Mutating an antibody Fv against a clostridial DUF4318 protein

An isoleucine near the end of a target helix sits in the middle of this site, with lysines and glutamates around it and a strand running alongside. The target is a DUF4318 domain-containing protein from Clostridia, and the sequence may be just one domain of it. The binder is an antibody Fv, numbered sequentially along each chain. All structures and binding calls here come from computation, not from experiment.

Target: MSKIVNNLLKKAFYIDLEDSLNYPSPKKICEAVTKYCIANKETFEIIKSSTPVTFRLDNTLYEATVGMARGGYILHCKEI

Starting Fv: VH: EVQLLESGGGLVRPGGSLRLSCAASEFIIRKNAIVWVRQAPGKGLEWVSAIYAYAGLTYYADSVKSRFTISRDNSKNTLYLQMNSLRAEDTAVYYCARLAIKRGNALDLWGRGTLVTVSS VL: QSVLTQPPSVSAAPGQKVAVSCSGSSSIIEGYDVSWYQQLPGTAPKLLIYDNNKRASGIPDRFSGSKSGTSATLGITGLQTGDEADYYCGTFDIKRLSFVFGGGTRLTVL

This is the structural model for those sequences.
């Protein structure tokens, strides 16, 4: 997906976890956020690396919370 | 000028330890992903370790995992590589380099390197 | 075993052109951007090409990059004796948060 289109439309989004069967540690949440930001070629900043993990992506502040989808854990990132 | 400068290389015996330093000038090391890359004499480039911006997540090549530790001191704007249980095959020039997310994760800034020799 | 494969050496005469190939799997080349590095004898590597085909600052336009499928190519035209160096391709493995280099190609200008 285009970087510009995704950024203009995102108030909330999901990030997949490599291990969706175990509740993720803060380190695993930060890892998933880092991989997502790198894949989108965005500058980012981890503001809070403990639960709830917060980060800035392209000047927008997000909070990553653990949710459930399809029988596994997923990250729900919501603008704050 | 924007630069990276390695130091701390030298001669060490097998089983020994050495700590390399990489000082950053005119950019903030905490805000950047930095890697260590090494090159054995007559050989190619080998990625060794990385530390990522802010949260400071660390990653290692399998060949050095558990023996090497990457870290940084943000107050000194300096990166470190602690090398323990050194082996002859760790003999190399060690470079630090900056990973540029906006330039396709290319290594856009390199230090001059520091030589580590592991020999009896 | 290198994930990225480069020929060990290439050569051409001054003024000629040469291509250096870099091949790998679709998961490491097709999906990610390729960068190229020059290492002159006795010096540190420096970035030549990023984002497959963009020149780093100060790199002359006789250096070019391209990517097609699972292969990337560094092109050098108007060869000079000063181009004699080792050339490496590289990609970033997002899944492992690690960097991957090709084995390197030694260019000789005869």
């Amino acid at each position: 997906m285009s970087k510009i289109v995704n950024n203009l439309l995102k108030k909330a989004f999901y990030i997949d976890l490599e291990d969706s069967l175990n509740y993720p540690s803060p380190k695993k949440i930060c890892e998933a956020v880092t991989k997502y930001c790198i894949a989108n070629k965005e500058t980012f900043e981890i503001i809070k690396s403990s639960t709830p993990v917060t980060f800035r992506l392209d000047n927008t502040l997000y909070e990553a919370t653990v949710g459930m989808a399809r029988g596994g854990y997923i990250l729900h990132c919501k603008e704050i | 000028e924007v630069q990276l400068l390695e130091s701390g290389g030298g001669l060490v015996r097998p089983g020994g330890s050495l700590r390399l330093s990489c000082a950053a000038s005119e950019f903030i090391i905490r805000k950047n992903a930095i890697v260590w890359v090494r090159q054995a004499p007559g050989k190619g480039l080998e990625w060794v370790s990385a530390i990522y911006a802010y949260a400071g997540l660390t990653y290692y090549a399998d060949s050095v995992k558990s023996r090497f530790t990457i870290s940084r001191d943000n107050s000194k704007n300096t990166l470190y590589l602690q090398m323990n249980s050194l082996r002859a095959e760790d003999t190399a020039v060690y470079y630090c380099a900056r990973l540029a997310i906006k330039r396709g994760n290319a290594l856009d800034l390199w230090g001059r390197g520091t030589l580590v020799t592991v020999s009896s | 075993q290198s994930v990225l494969t480069q020929p060990p050496s290439v050569s051409a005469a001054p003024g000629q052109k040469v291509a250096v190939s870099c091949s790998g799997s679709s998961s490491i080349i097709e999906g990610y951007d390729v960068s190229w590095y020059q290492q002159l004898p006795g010096t540190a590597p420096k970035l030549l090409i990023y984002d497959n085909n963009k020149r780093a600052s100060g790199i002359p336009d006789r250096f070019s990059g391209s990517k097609s499928g699972t292969s990337a190519t560094l092109g050098i035209t108007g060869l000079q004796t000063g181009d004699e160096a080792d050339y490496y391709c590289g990609t970033f493995d997002i899944k492992r948060l690690s960097f991957v280099f090709g084995g390197g190609t030694r260019l000789t200008v005869l």

That isoleucine is target I38. In the starting model it touches heavy-chain Y52 and I101 and light-chain F92 and I94. Light-chain D33 and D51 form salt bridges with target K41, and heavy-chain Y59 hydrogen bonds to target E31. Each mutant is built on and compared with the template, meaning the best design so far.

The first mutant is heavy-chain Y54A, and its predicted binding is improved relative to the template. The tyrosine in CDR-H2 lies against target F44, E45 and I46, whereas the alanine has no steady contact. The gains appear elsewhere: heavy-chain R30 forms a salt bridge with target E45, and heavy-chain Y52 and L57 pack against target T34. The large ring may have been holding its neighbors away from the surface, so a residue with many contacts need not be a helpful one. This mutant becomes the template.

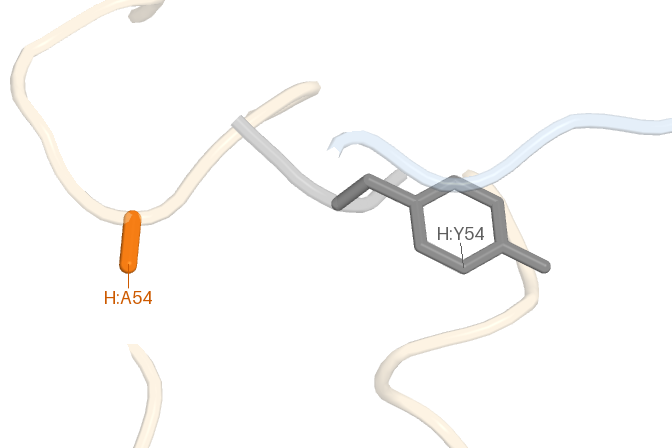
Heavy-chain Y54A, with the old binder laid onto the new pose and no target residue near enough to draw; in the close-ups the old side chain is gray, the new one orange and target residues blue. Only one of the repeated predictions is pictured each time, with dashes for its possible hydrogen bonds; the discussion ignores those that don't recur across predictions.

The light-chain L97V mutant is likely to bind much less avidly than the template. This CDR-L3 leucine rests on T34 and K35 of the target helix, and with valine the model finds no reliable way to dock the Fv. Valine is still hydrophobic, but it is shorter and branches next to the backbone, so it may not reach the helix. The leucine stays.

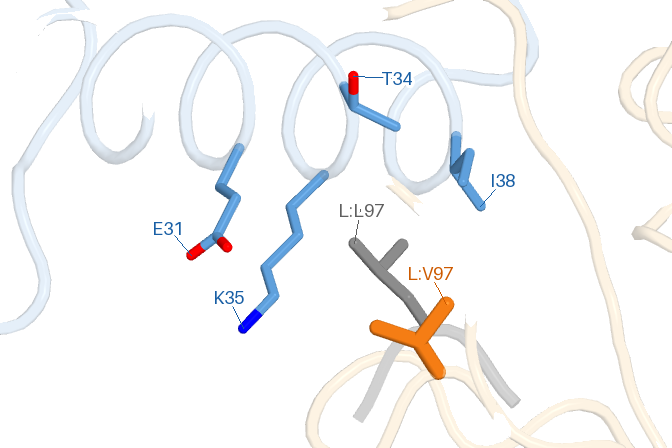
Light-chain L97V, shown with target E31, T34, K35 and I38.

Against the template, light-chain L97G loses heavily on predicted affinity. Glycine removes the side chain that covers target T34 and K35, and again no trustworthy complex emerges. Added loop flexibility could contribute, but the valine result suggests that lost reach and packing are the shared problem. The template is unchanged.

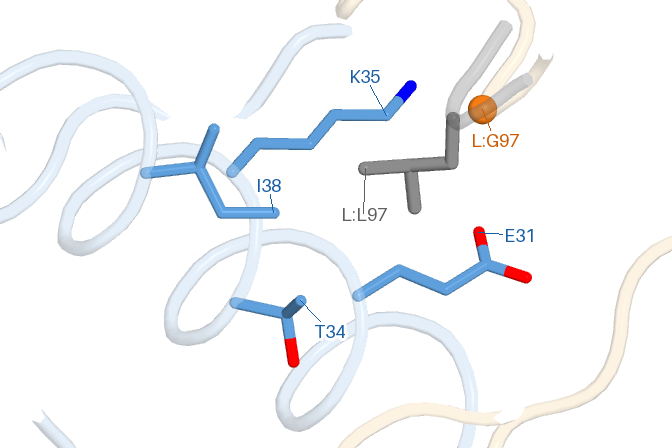
Light-chain L97G beside target E31, T34, K35 and I38.

For heavy-chain Y52F+A55E, the computed binding call is an improvement on the template. In the template, heavy-chain Y52 contacts only target T34, while phenylalanine covers both T34 and I38, a largely nonpolar patch that plausibly suits a ring without a hydroxyl. Position 55 goes from grazing target S49 to making a backbone hydrogen bond with it, so the new negative charge has no evident role. Heavy-chain A53 also gains a backbone-to-backbone hydrogen bond with target I46. These gains come at the cost of two contacts, heavy-chain L57 with target C30 and light-chain L97 with target T34. Neither mutation is tested alone, so the credit belongs to the pair, and both are carried forward.

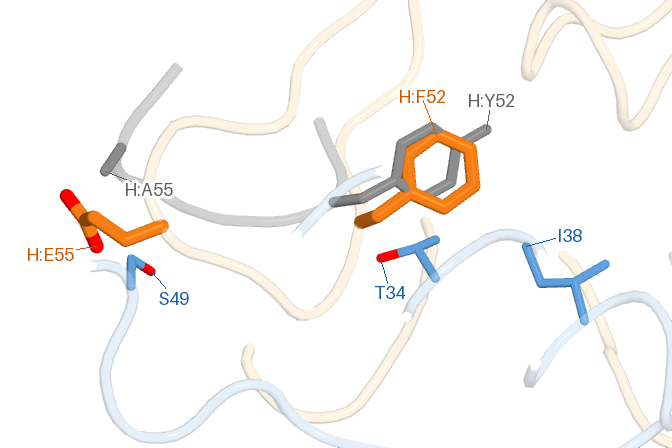
Heavy-chain Y52F+A55E with target T34, I38 and S49.

The light-chain F92S mutant is expected to bind far less avidly than the template. The phenylalanine in CDR-L3 is part of the hydrophobic cover over target I38, and the serine mutant has no dependable docked structure. A small polar side chain probably leaves a gap where the ring shields the isoleucine from water. The phenylalanine is kept.

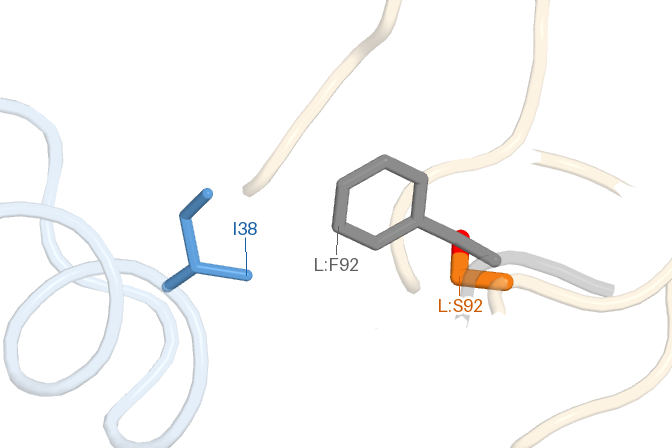
Light-chain F92S laid onto the earlier design's pose, next to target I38.

Set against the template, light-chain K95R+L97S loses by a wide margin on modelled affinity. Both original residues meet target K35, the lysine through a backbone hydrogen bond and the leucine through packing. The mutant cannot be placed on the target with confidence. Arginine keeps the charge and could in principle keep a backbone bond, while serine is another short replacement for the leucine. That makes L97S the likelier cause, though the two effects are not separated. Neither mutation is kept.

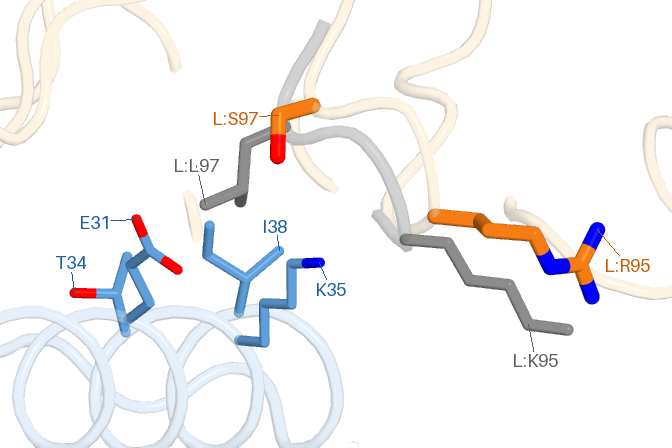
Light-chain K95R+L97S with target E31, T34, K35 and I38.

With heavy-chain K102R, predicted binding is greatly weakened relative to the template. The CDR-H3 lysine lies along target T43 and hydrogen bonds to the backbone of target K41. With arginine, the model no longer settles on a convincing complex. The charge is the same, so the broader guanidinium group may fit poorly against this target loop. The lysine remains.

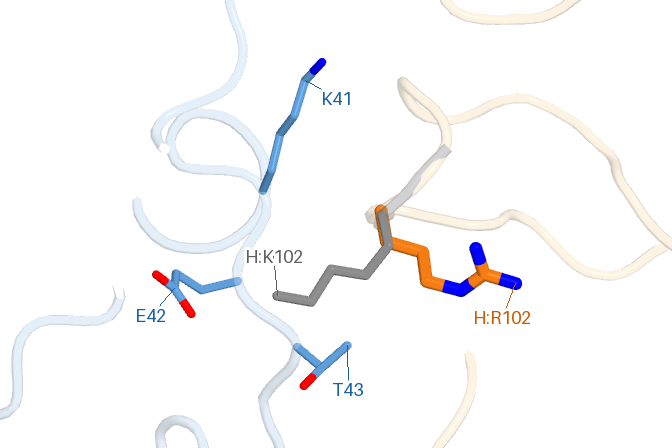
Heavy-chain K102R laid onto the earlier design's pose, near target K41, E42 and T43.

The heavy-chain Y59I mutant is likely to bind much less tightly than the template. The CDR-H2 tyrosine hydrogen bonds to target E31, but isoleucine makes no lasting contact, and nearby heavy-chain L57 loses its packing on target K27. Isoleucine has neither the length nor a hydrogen bond donor for the glutamate, which probably loosens this end of the interface. The template keeps its tyrosine.

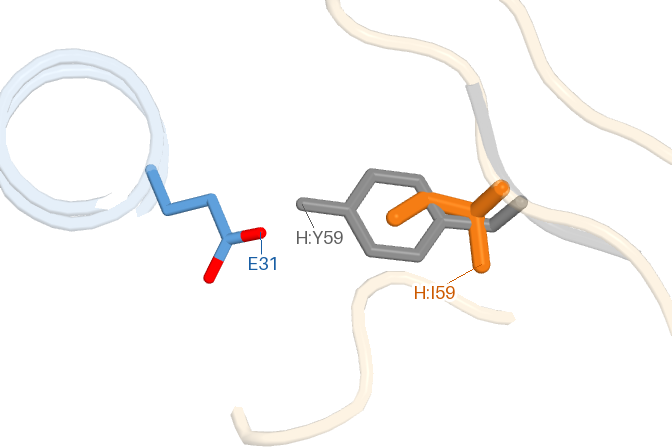
Heavy-chain Y59I and target E31.

Compared with the template, light-chain D33E loses on predicted affinity. Aspartate and glutamate at this CDR-L1 position both form a salt bridge with target K41, so the contacts do not explain the difference. The extra methylene may give a less favorable geometry or more flexibility for the same interaction. The aspartate stays.

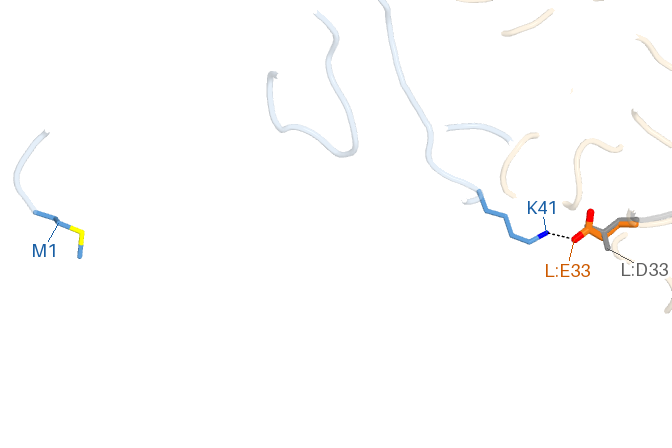
Light-chain D33E with target M1 and K41.

For heavy-chain F52Y+A54Y, the computed call is much weaker binding than the template. Heavy-chain F52 packs on target T34 and I38, and A54 by now sits against target I46. With the two starting tyrosines restored, no reliable pose is found. Crowding at position 54 would agree with the Y54A result, but the added hydroxyl at 52 could also matter. The starting design docks with both tyrosines, so their cost may depend on the glutamate now at position 55. Both reversions are dropped.

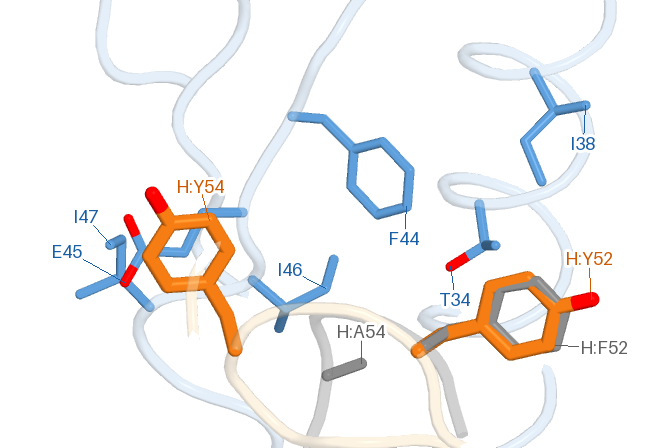
Heavy-chain F52Y+A54Y laid onto the earlier design's pose, with target T34, I38, F44, E45, I46 and I47.

The heavy-chain A53P mutant is expected to bind more avidly than the template. Like alanine, proline packs on target F44 and keeps the backbone-to-backbone hydrogen bond with target I46. Having no amide hydrogen, it must supply the carbonyl to that bond. Elsewhere, heavy-chain I101 picks up target E42 and light-chain L97 regains target T34, while heavy-chain K102 loses its bond to the backbone of target K41. Since the local contacts are the same, the benefit may come from stiffening CDR-H2 in a shape that matches the strand. This mutant is the new template.

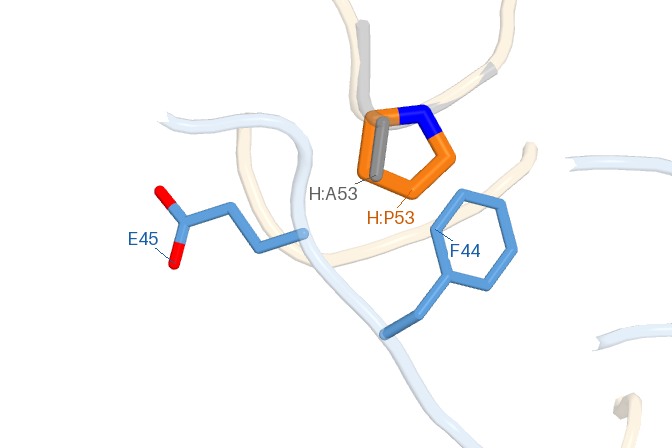
Heavy-chain A53P beside target F44 and E45.

Against the template, light-chain I94E suffers a large loss in modelled affinity. The CDR-L3 isoleucine spans target K35, I38 and A39, and the glutamate mutant yields no credible docking. A nearby lysine might seem to invite an acid, but this position mainly faces nonpolar surface, where burying a carboxylate is likely to be costly. The isoleucine is retained.

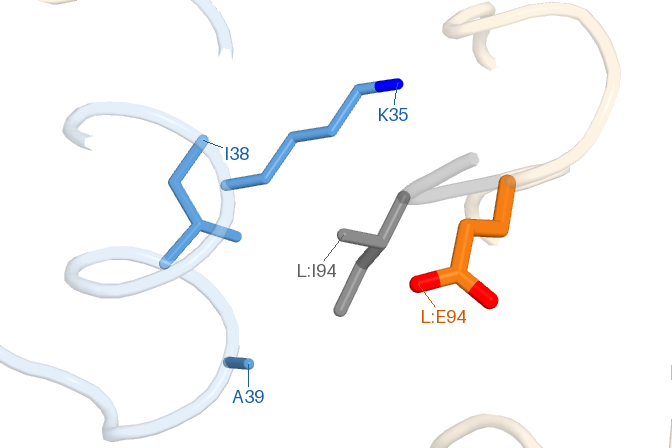
Light-chain I94E laid onto the earlier design's pose, with target K35, I38 and A39.

With heavy-chain I101V + light-chain K95G, predicted binding is weakened relative to the template. In CDR-H3, valine still touches target I38, K41 and E42 but no longer reaches F44. The light-chain glycine keeps the backbone hydrogen bond to target K35, which needs no side chain. Heavy-chain R30 also loses a hydrogen bond to the backbone of target I46. The missing F44 contact is a plausible cause, but a more flexible CDR-L3 could contribute, and neither mutation is tested alone. The template stands.

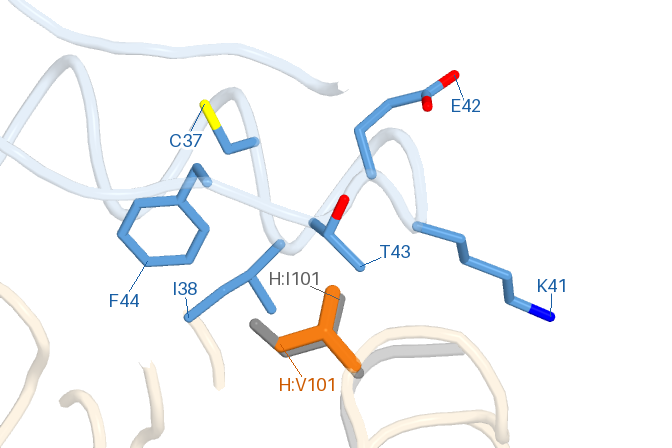
Heavy-chain I101V with target C37, I38, K41, E42, T43 and F44.

The heavy-chain K102R + light-chain G31K mutant is likely to bind far less avidly than the template. The Fv shifts on the target. The arginine leaves the lysine's place on target T43, packs on target F13 and L57, and forms a salt bridge with target E42. Position 31 in CDR-L1 has no steady contact before or after. Three template interactions disappear: heavy-chain R30 with the backbone of target I46, heavy-chain E55 with target S49, and heavy-chain L57 with target T34. The new salt bridge apparently does not make up for the displaced pose, although G31K may share responsibility. Neither mutation is carried forward.

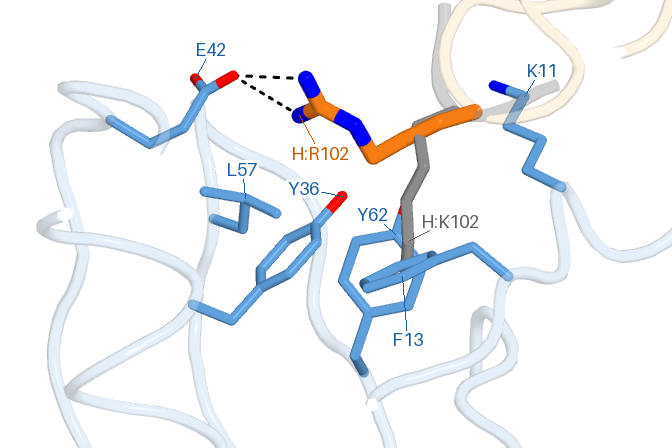
Heavy-chain K102R, with the old binder laid onto the new pose, among target K11, F13, Y36, E42, L57 and Y62.

Heavy-chain K102R alone, now on the proline-containing template, loses heavily on predicted affinity. The lysine here only packs against target T43, yet replacing it again leaves the Fv without a dependable pose. The earlier loss of the bond to target K41 therefore cannot be the whole explanation, and a poor fit of arginine is the simpler inference. The template is unchanged.

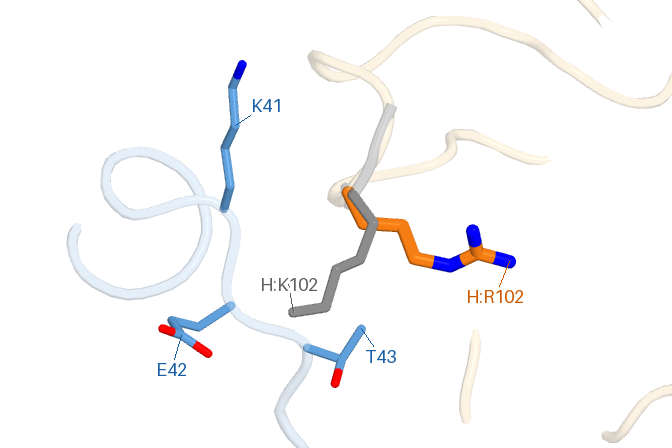
Heavy-chain K102R laid onto the pose of the earlier design, with target K41, E42 and T43.

The best design overall is the template carrying heavy-chain Y52F+A53P+Y54A+A55E, with the light chain unaltered. Its predicted binding is far better than that of the starting Fv, and its interface is modelled with confidence.

Final Fv: VH: EVQLLESGGGLVRPGGSLRLSCAASEFIIRKNAIVWVRQAPGKGLEWVSAIFPAEGLTYYADSVKSRFTISRDNSKNTLYLQMNSLRAEDTAVYYCARLAIKRGNALDLWGRGTLVTVSS VL: QSVLTQPPSVSAAPGQKVAVSCSGSSSIIEGYDVSWYQQLPGTAPKLLIYDNNKRASGIPDRFSGSKSGTSATLGITGLQTGDEADYYCGTFDIKRLSFVFGGGTRLTVL

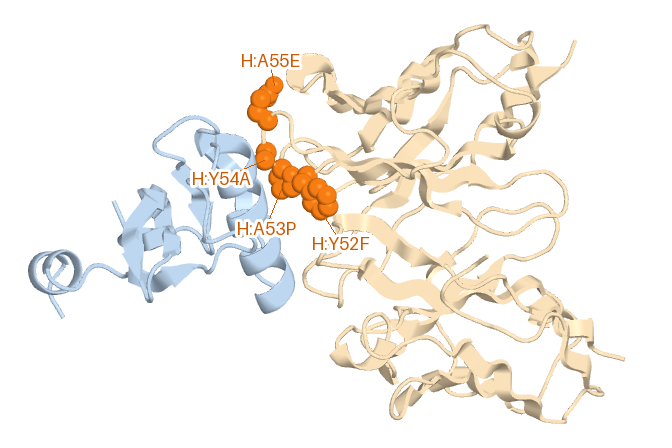
The whole final complex, with the target pale blue, the binder pale orange and the side chains that differ from the start as orange spheres.

The predictions favor a binder that covers the target helix at T34, K35, I38 and A39 with full-sized hydrophobic side chains: heavy-chain F52 and I101, and light-chain F92, I94 and L97. Along the target strand from F44 to I46, they favor a compact CDR-H2, with proline at 53 and alanine at 54, while heavy-chain R30 pairs with target E45 and the backbone of heavy-chain E55 bonds to target S49. Around the rim, they favor heavy-chain Y59 as a hydrogen bond donor to target E31, light-chain D33 and D51 as acids for target K41, and lysine at heavy-chain 102 against target T43. They disfavor small or charged replacements in the hydrophobic cover and a bulky ring at heavy-chain 54. Keeping the charge is not enough either, since glutamate at light-chain 33 and arginine at heavy-chain 102 both lower predicted binding.